The target is a phage baseplate protein from Vibrio.

Target sequence: MIGVDPDTGRMLKGLSLALSQASRALATPLGTKEKDRNYGSQVPDTLGEPASPHGRMILINRIFRTFRNPNNGLQQLKAKKVTALIVGTGYHTSVKVEYKGSEYEVQV

Starting binder sequence: MNRKEREDLALRMKDSAMRDVGKRKDLDDKRFLRRVRRRLKRIADKLTPKFAKARKKVEKVIKDINKFRSPGALFDKLEDAYQDFLANL

Structure prediction before any mutation:
């Protein structure tokens, strides 16, 4: 599978493309992509609020939902585990994903 | 079980057990632990074969409920099961 890195304009394929697509979907608020309103995630909504134990659990759920959203095109990745640490008023968050039998970290 | 029912079950796991455990300062209250065990049993009974790994993790917590040294240790094991369930919705 081949695609274009929206930040650099260079061609991406395989793992690099899959991880880039995950980062992009997680960072894009639902309803903001002009011709694809079902693309993206509710993760930015949670990250925009002060961190809390309740918000942390919402964040974890929203990250997994991002990978389940068929409009995000993340079918080559399986989200396995979210690490979400409350640091001050924010979160330090990553998700472990599986791609072709190997695990990788995507920063959120 | 359909997707909505699966999502509702995930919410029950989070709200009925994990939230209450997360608020605890210790696990000295055996009545509390019996209540958590009962809630987890109901959740485990509803986890279908698709969620066998998550069910086994919940059943392990039920079996070991009196062996946890702290609310944090119990919470972490519940969260591990919860995330496995979310990963397979």
């Amino acid at each position: 599978m081949i695609g274009v890195d929206p930040d650099t304009g260079r061609m991406l394929k395989g793992l690099s493309l899959a991880l880039s697509q995950a980062s992009r979907a997680l960072a894009t608020p639902l309803g903001t992509k002009e011709k694809d309103r079902n693309y993206g995630s509710q993760v930015p909504d949670t990250l925009g609020e002060p961190a809390s134990p309740h918000g942390r659990m919402i964040l974890i759920n929203r990250i997994f939902r991002t990978f389940r959203n068929p409009n995000n095109g993340l079918q080559q990745l399986k989200a396995k585990k979210v690490t979400a640490l409350i640091v001050g008023t924010g979160y330090h968050t990553s998700v472990k994903v599986e791609y072709k039998g190997s695990e990788y970290e995507v920063q959120v | 079980m359909n997707r909505k029912e699966r999502e509702d079950l995930a919410l029950r796991m989070k709200d009925s057990a994990m939230r209450d455990v997360g608020k605890r300062k210790d696990l000295d209250d055996k009545r509390f632990l019996r209540r958590v065990r009962r809630r987890l049993k109901r959740i485990a009974d509803k986890l279908t074969p698709k969620f066998a790994k998550a069910r086994k993790k919940v059943e392990k917590v039920i079996k070991d409920i009196n062996k946890f040294r702290s609310p944090g240790a119990l919470f972490d094991k519940l969260e591990d099961a919860y995330q496995d369930f979310l990963a397979n919705l």

All structures and binding changes described here are computational predictions, not experimental observations.

## Variant 1

In the binder's fourth helix, Tyr82 to Val replaces a ring resting on target Met57, and Asn88 to Trp removes a hydrogen bond to target Lys78. The pair is predicted to impair binding. The pose shifts, and Trp88 lies against target Arg68, while valine, probably too short, loses Met57. The starting design remains the parent sequence, the best so far and the basis for the next edits.

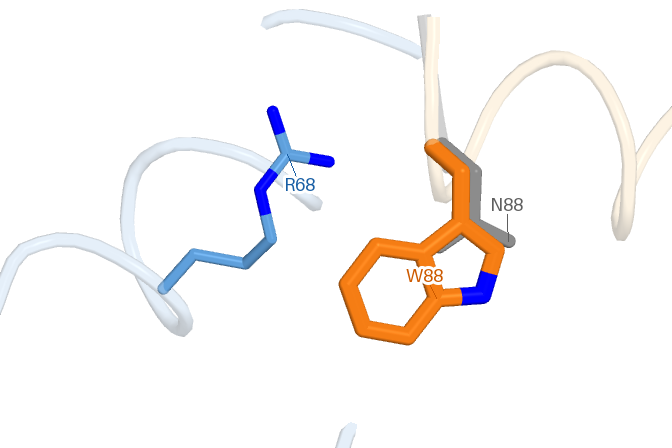
Asn88 to Trp near target Arg68, with the old side chain gray, the new one orange and the target blue. Throughout, dashed lines are the polar contacts of just the one model drawn; only those that persist from model to model count as bonds in the text.

## Variant 2

Gln83 to Lys and Leu86 to Gln both fall in helix 4. Gln83 touches target Ile60, Phe64, Lys81 and Val82, hydrogen-bonding to the Val82 backbone; Leu86 meets target Phe64 and bonds to Arg68 through its own backbone. Binding is predicted to be greatly impaired, with no reliable placement of the binder. Added charge and polarity may suit this largely hydrophobic patch poorly.

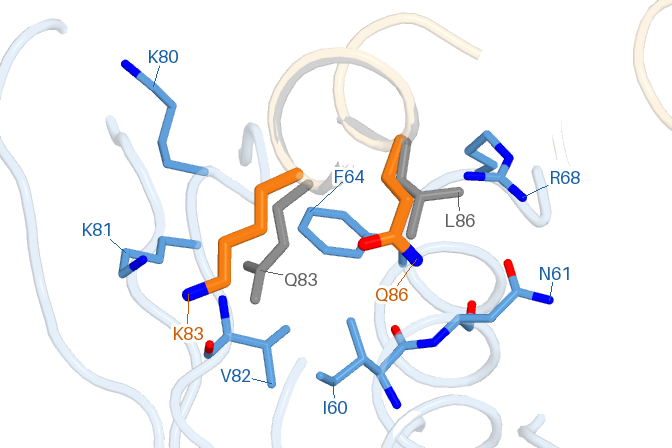
Gln83 to Lys and Leu86 to Gln, overlaid on the parent pose near target Ile60, Phe64 and Val82.

## Variant 3

Lys14 to Ile changes a helix 1 residue lying against target Met57, while Gln83 to Asn shortens the amide that bonds to target Val82. Together they are predicted to improve binding greatly, and this becomes the parent sequence. Asn83 keeps the bond but leaves Ile60. Ile14 has no lasting target contact, yet binder Asp15 now reaches Met57 and binder Arg19 bonds to target His54. Helix 1 may sit better, though neither edit can be credited alone.

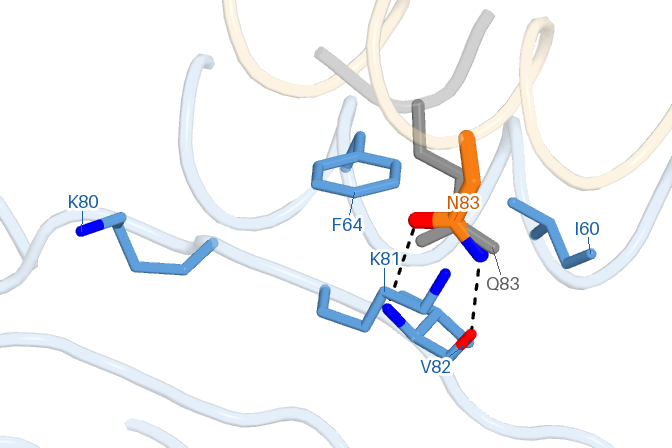
Gln83 to Asn beside target Phe64, Lys81 and Val82.

## Variant 4

Lys57 to Glu reverses a helix 3 charge close to target Lys81, and Phe75 to Glu replaces a helix 4 ring on target Pro53 and Met57. The prediction is a large impairment of binding. Neither glutamate holds a contact, and binder Asp76 loses its salt bridge to target Arg56. Placing an acid by a nonpolar surface may outweigh any relief from lysine repulsion.

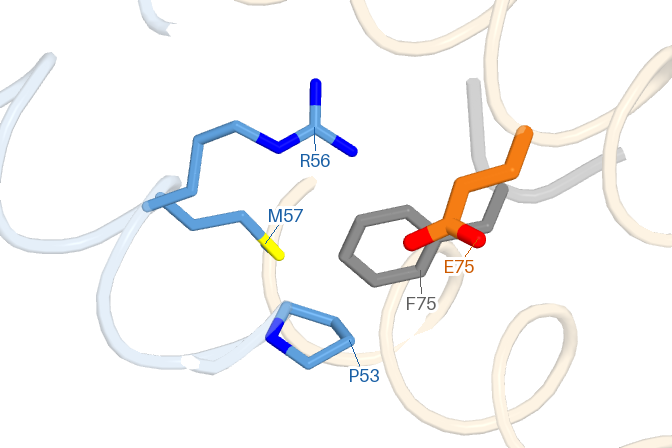
Phe75 to Glu near target Pro53, Arg56 and Met57.

## Variant 5

Glu79 to Pro removes a helix 4 side chain that touches target Ile60 and forms a salt bridge with Arg56. Leu89 to Val trims the binder's last residue, which leans on target Arg68. These edits are predicted to impair binding severely, leaving the pose uncertain. Proline cannot pair with arginine and probably distorts the helix too.

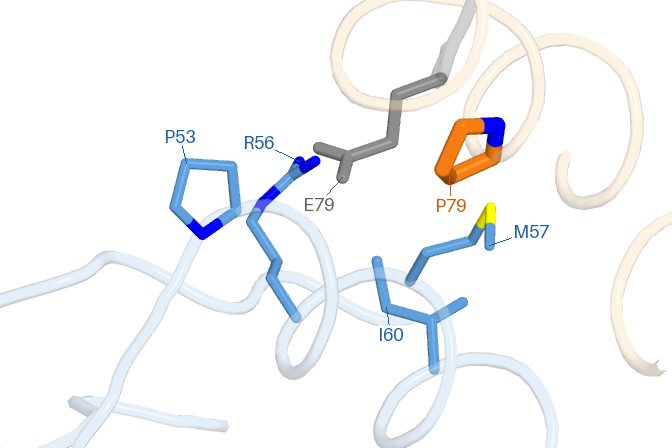
Glu79 to Pro near target Arg56 and Ile60.

## Variant 6

Both edits preserve charge: Arg19 to Lys at the hydrogen bond to target His54, and Glu79 to Asp at the bridge to target Arg56. Binding is predicted to be strongly impaired. Lys19 touches His54 without bonding. Asp79 keeps the bridge but loses its packing on Arg56 and Ile60, and the Asp76 bridge disappears. Glutamate's length may matter alongside its charge.

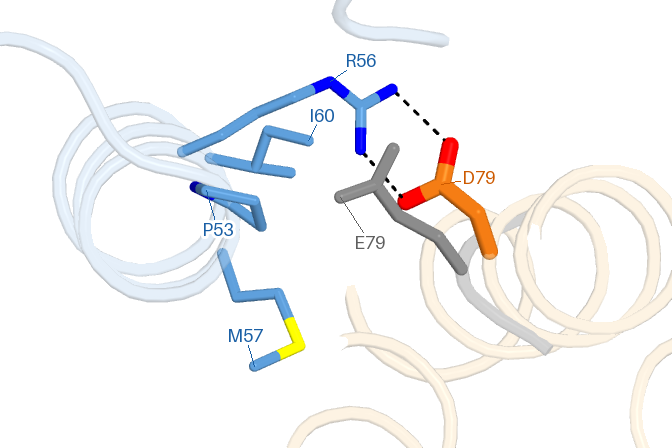
Glu79 to Asp near target Arg56 and Ile60.

## Variant 7

Lys4 to Arg alters a helix 1 position with no regular target contact. Leu86 to His replaces a side chain now nestled against target Ile60, Asn61 and Phe64. This variant is predicted to impair binding. Arg4 also stays clear, while His86 adds a hydrogen bond to target Arg68 but leaves Ile60. The new bond may not repay the lost hydrophobic fit.

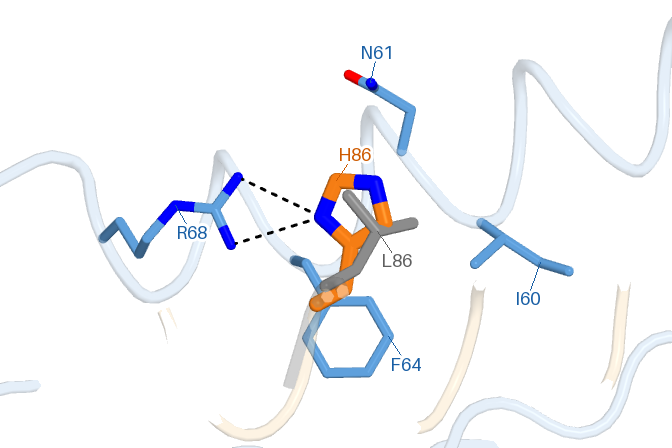
Leu86 to His among target Ile60, Asn61, Phe64 and Arg68.

## Variant 8

Tyr82 to Ile removes a side chain that covers target Met57 and bonds to its backbone. Ala87 to Ile enlarges a helix 4 residue touching target Phe64 and Lys80, with a backbone bond to Lys78. A large impairment of binding is predicted, and no dependable pose emerges. Isoleucine may be too short at 82 and too bulky at 87.

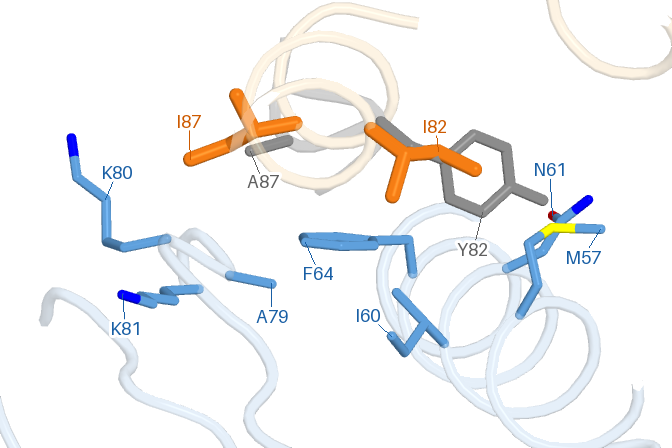
Tyr82 to Ile and Ala87 to Ile near target Met57, Phe64 and Lys80.

## Variant 9

Arg19 to Ser shortens the partner of target His54, and Phe75 to Asp replaces the ring on target Pro53 and Met57. The pair is predicted to impair binding heavily, and the binder's position becomes unclear. As in variant 4, an acid at 75 is a plausible cause.

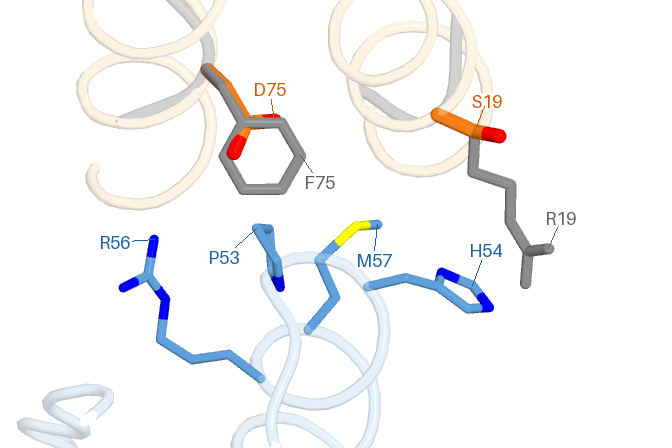
Arg19 to Ser and Phe75 to Asp, overlaid on the parent pose near target Pro53, His54 and Met57.

## Variant 10

Asp15 to Gln neutralizes a helix 1 residue against target Met57. Asn83 to Gln restores the original amide where asparagine touches target Phe64, Lys81 and Val82. The combination is predicted to improve binding and becomes the parent sequence. Gln15 stays on Met57, while Gln83 keeps the Val82 bond and regains Ile60 at the expense of Phe64 and Lys81. Binder Arg19 loses its hydrogen bond, and Phe75 leaves Met57. A neutral neighbor may suit methionine better, but the edits are not tested separately.

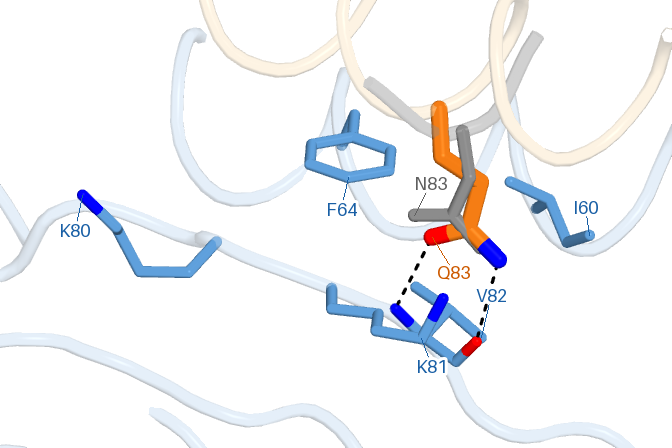
Asn83 to Gln beside target Ile60, Phe64 and Val82.

## Variant 11

Gln83 to Ile removes the amide bonded to target Val82, and Leu86 to Phe puts a ring where leucine meets target Ile60, Asn61 and Phe64. Predicted binding is greatly impaired, with no trustworthy pose. Isoleucine's side chain cannot hydrogen-bond, and phenylalanine may crowd the site.

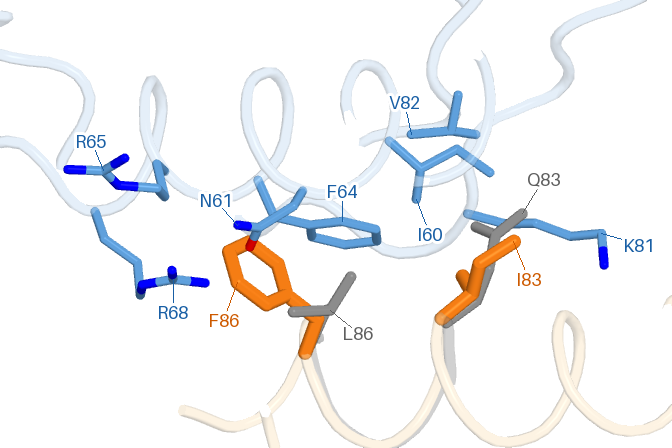
Gln83 to Ile and Leu86 to Phe, overlaid on the parent pose near target Ile60, Phe64 and Val82.

## Variant 12

Gln15 to Ile changes the contact with target Met57, alongside Leu86 to Tyr in the patch around target Ile60. The two are predicted to impair binding substantially. Ile15 still touches Met57. Tyr86 bonds to target Asn61 but loses Ile60 and Arg68, and binder Ala87 lets go of Phe64 and Lys78. The larger ring may lift the helix end away.

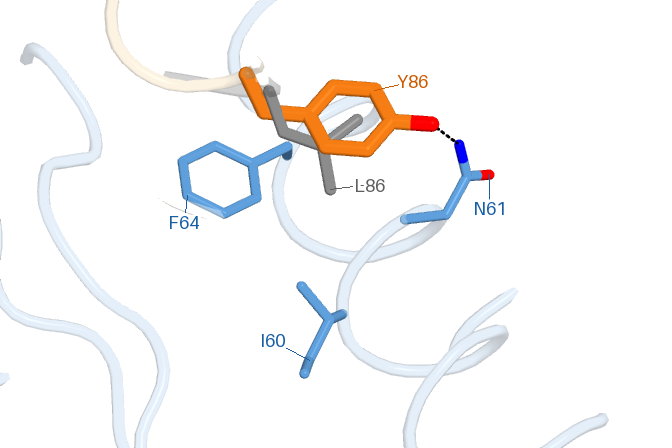
Leu86 to Tyr near target Ile60, Asn61 and Phe64.

## Variant 13

Met18 to Leu alters another helix 1 contact with target Met57, while Leu86 to Asn makes the neighbor of target Ile60 polar. The prediction is sharply impaired binding. Leu18 keeps Met57, and Asn86 bonds to target Asn61 but gives up Ile60; the Asp76 bridge also goes. Again, a hydrogen bond seems a poor exchange for leucine's packing.

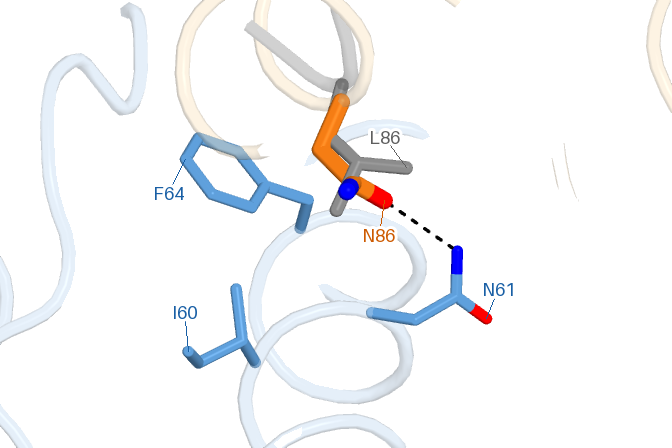
Leu86 to Asn near target Ile60, Asn61 and Phe64.

## Variant 14

Arg19 to Ala and Phe75 to Leu shrink the residues touching target His54 and Pro53, respectively. Binding is predicted to stay about the same, so the parent sequence is retained. Both contacts and the Asp76 bridge vanish, while binder Gln83 picks up target Phe64 and Lys81. This edge appears dispensable, suggesting that the earlier acids at 75 cost more than just a missing ring.

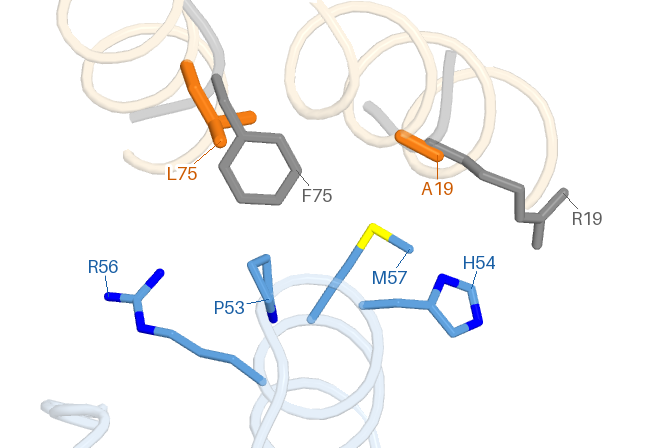
Arg19 to Ala and Phe75 to Leu near target Pro53 and His54.

## Variant 15

Tyr82 to Asp replaces the ring on target Met57 and Ile60, and Ala87 to Lys lengthens the residue against target Phe64. These edits are predicted to impair binding greatly. Asp82 loses touch with the target. Lys87 keeps its backbone bond to Lys78 but trades Phe64 for Lys80. Both charges probably sit poorly where nonpolar groups packed.

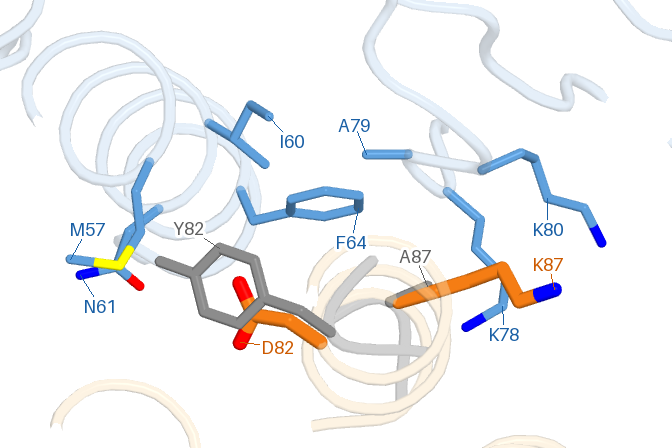
Tyr82 to Asp and Ala87 to Lys near target Met57, Ile60, Phe64 and Lys80.

## Variant 16

Gln15 to Leu and Arg19 to Phe put hydrophobic groups at the contacts with target Met57 and His54, respectively. A severe impairment of binding is predicted. Both new residues touch Met57, while binder contacts with target Pro53, Arg56 and Ile60 thin out. Crowding around Met57 may disturb helix 4, though the contacts do not clearly explain so large a loss.

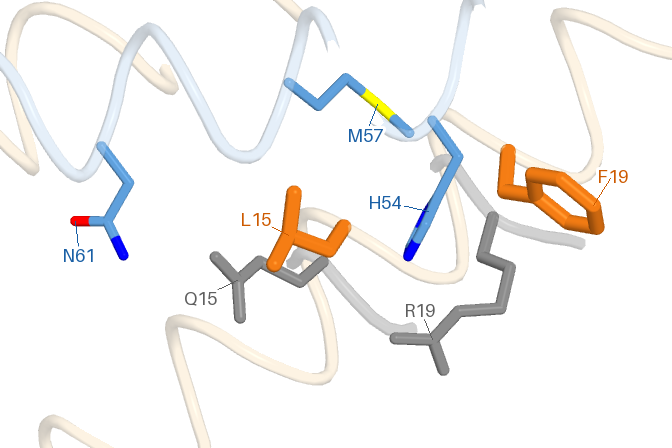
Gln15 to Leu and Arg19 to Phe near target His54 and Met57.

## Variant 17

Ala87 to Trp enlarges the residue that touches target Phe64 and bonds to Lys78. Asn88 to Asp changes one that only grazes Lys78. Binding is predicted to be heavily impaired. Trp87 spreads over target Lys78, Ala79 and Lys80, losing both original interactions, and Asp88 finds no partner. Bulk at 87 probably prevents a close backbone approach.

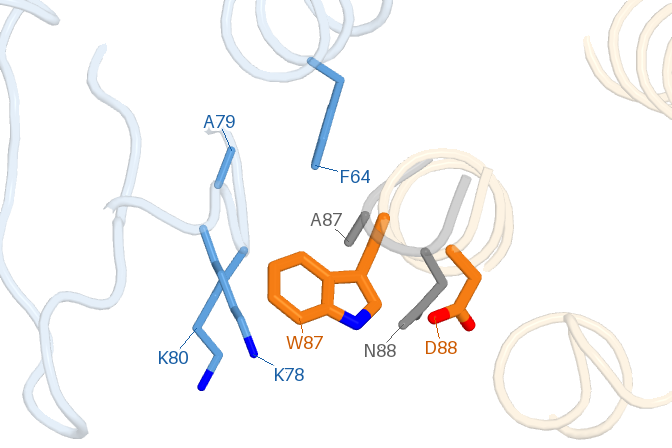
Ala87 to Trp and Asn88 to Asp near target Phe64, Lys78, Ala79 and Lys80.

## Variant 18

Gln83 to Trp replaces the amide bonded to target Val82, and Leu86 to Lys charges the contact with target Ile60 and Phe64. The pair is predicted to impair binding drastically, with no convincing placement. Tryptophan may not fit, and lysine may be repelled by target Arg68.

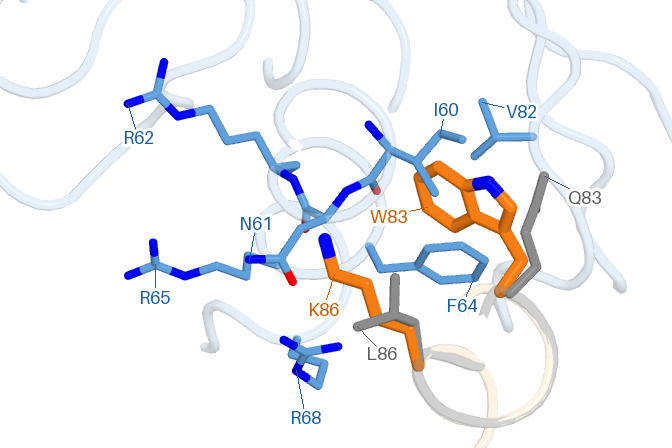
Gln83 to Trp and Leu86 to Lys, overlaid on the parent pose near target Phe64, Arg68 and Val82.

## Variant 19

In helix 4, Asp76 to Gln removes an acid paired with target Arg56, and Tyr82 to Trp enlarges the ring on target Met57 and Ile60. Binding is predicted to be essentially unchanged, and the parent sequence stays. Gln76 makes no stable contact. Trp82 keeps the packing without the bond to Met57, while binder Gln15 and Asn88 bond to target Asn61 and Lys78. Aromatic coverage seems more important than tyrosine's hydroxyl.

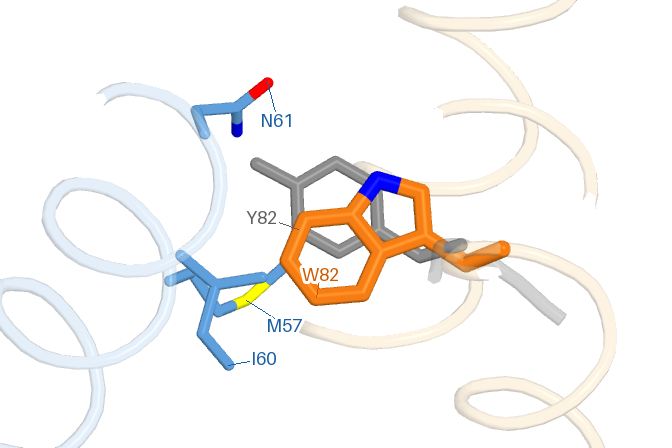
Tyr82 to Trp near target Met57, Ile60 and Asn61.

## What the target wants

The best design is variant 10, which is predicted to improve binding greatly over the start. Only two edits remain, Lys14 to Ile and Asp15 to Gln, both in helix 1.

Final binder sequence: MNRKEREDLALRMIQSAMRDVGKRKDLDDKRFLRRVRRRLKRIADKLTPKFAKARKKVEKVIKDINKFRSPGALFDKLEDAYQDFLANL

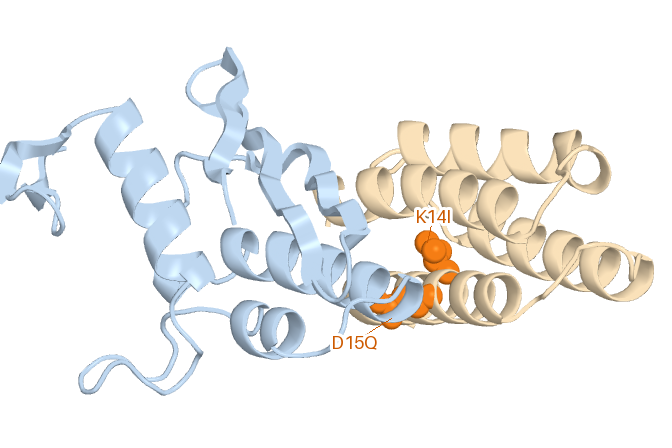
The final complex, with the target pale blue, the binder pale orange and side chains differing from the start as orange spheres.

Because edits come in pairs, preferences at single positions are inferences. The predictions favor a helix laid across target Met57, Ile60 and Phe64. On the binder, that means a large aromatic at 82, an amide at 83 to bond with the target Val82 backbone, leucine at 86, and a small alanine at 87 that lets the backbone reach target Lys78. Glu79 supplies the charge and length to span target Arg56 and Ile60. In helix 1, Ile14 with Gln15 is favored, with Gln15 and Met18 resting on target Met57.

Binder Arg19, Asp76 and the ring at 75 appear less essential. The predictions argue against acids at 75, proline or a shorter acid at 79, nonaromatic residues at 82, bulk at 87, and trading Leu86 for a larger ring or an extra hydrogen bond.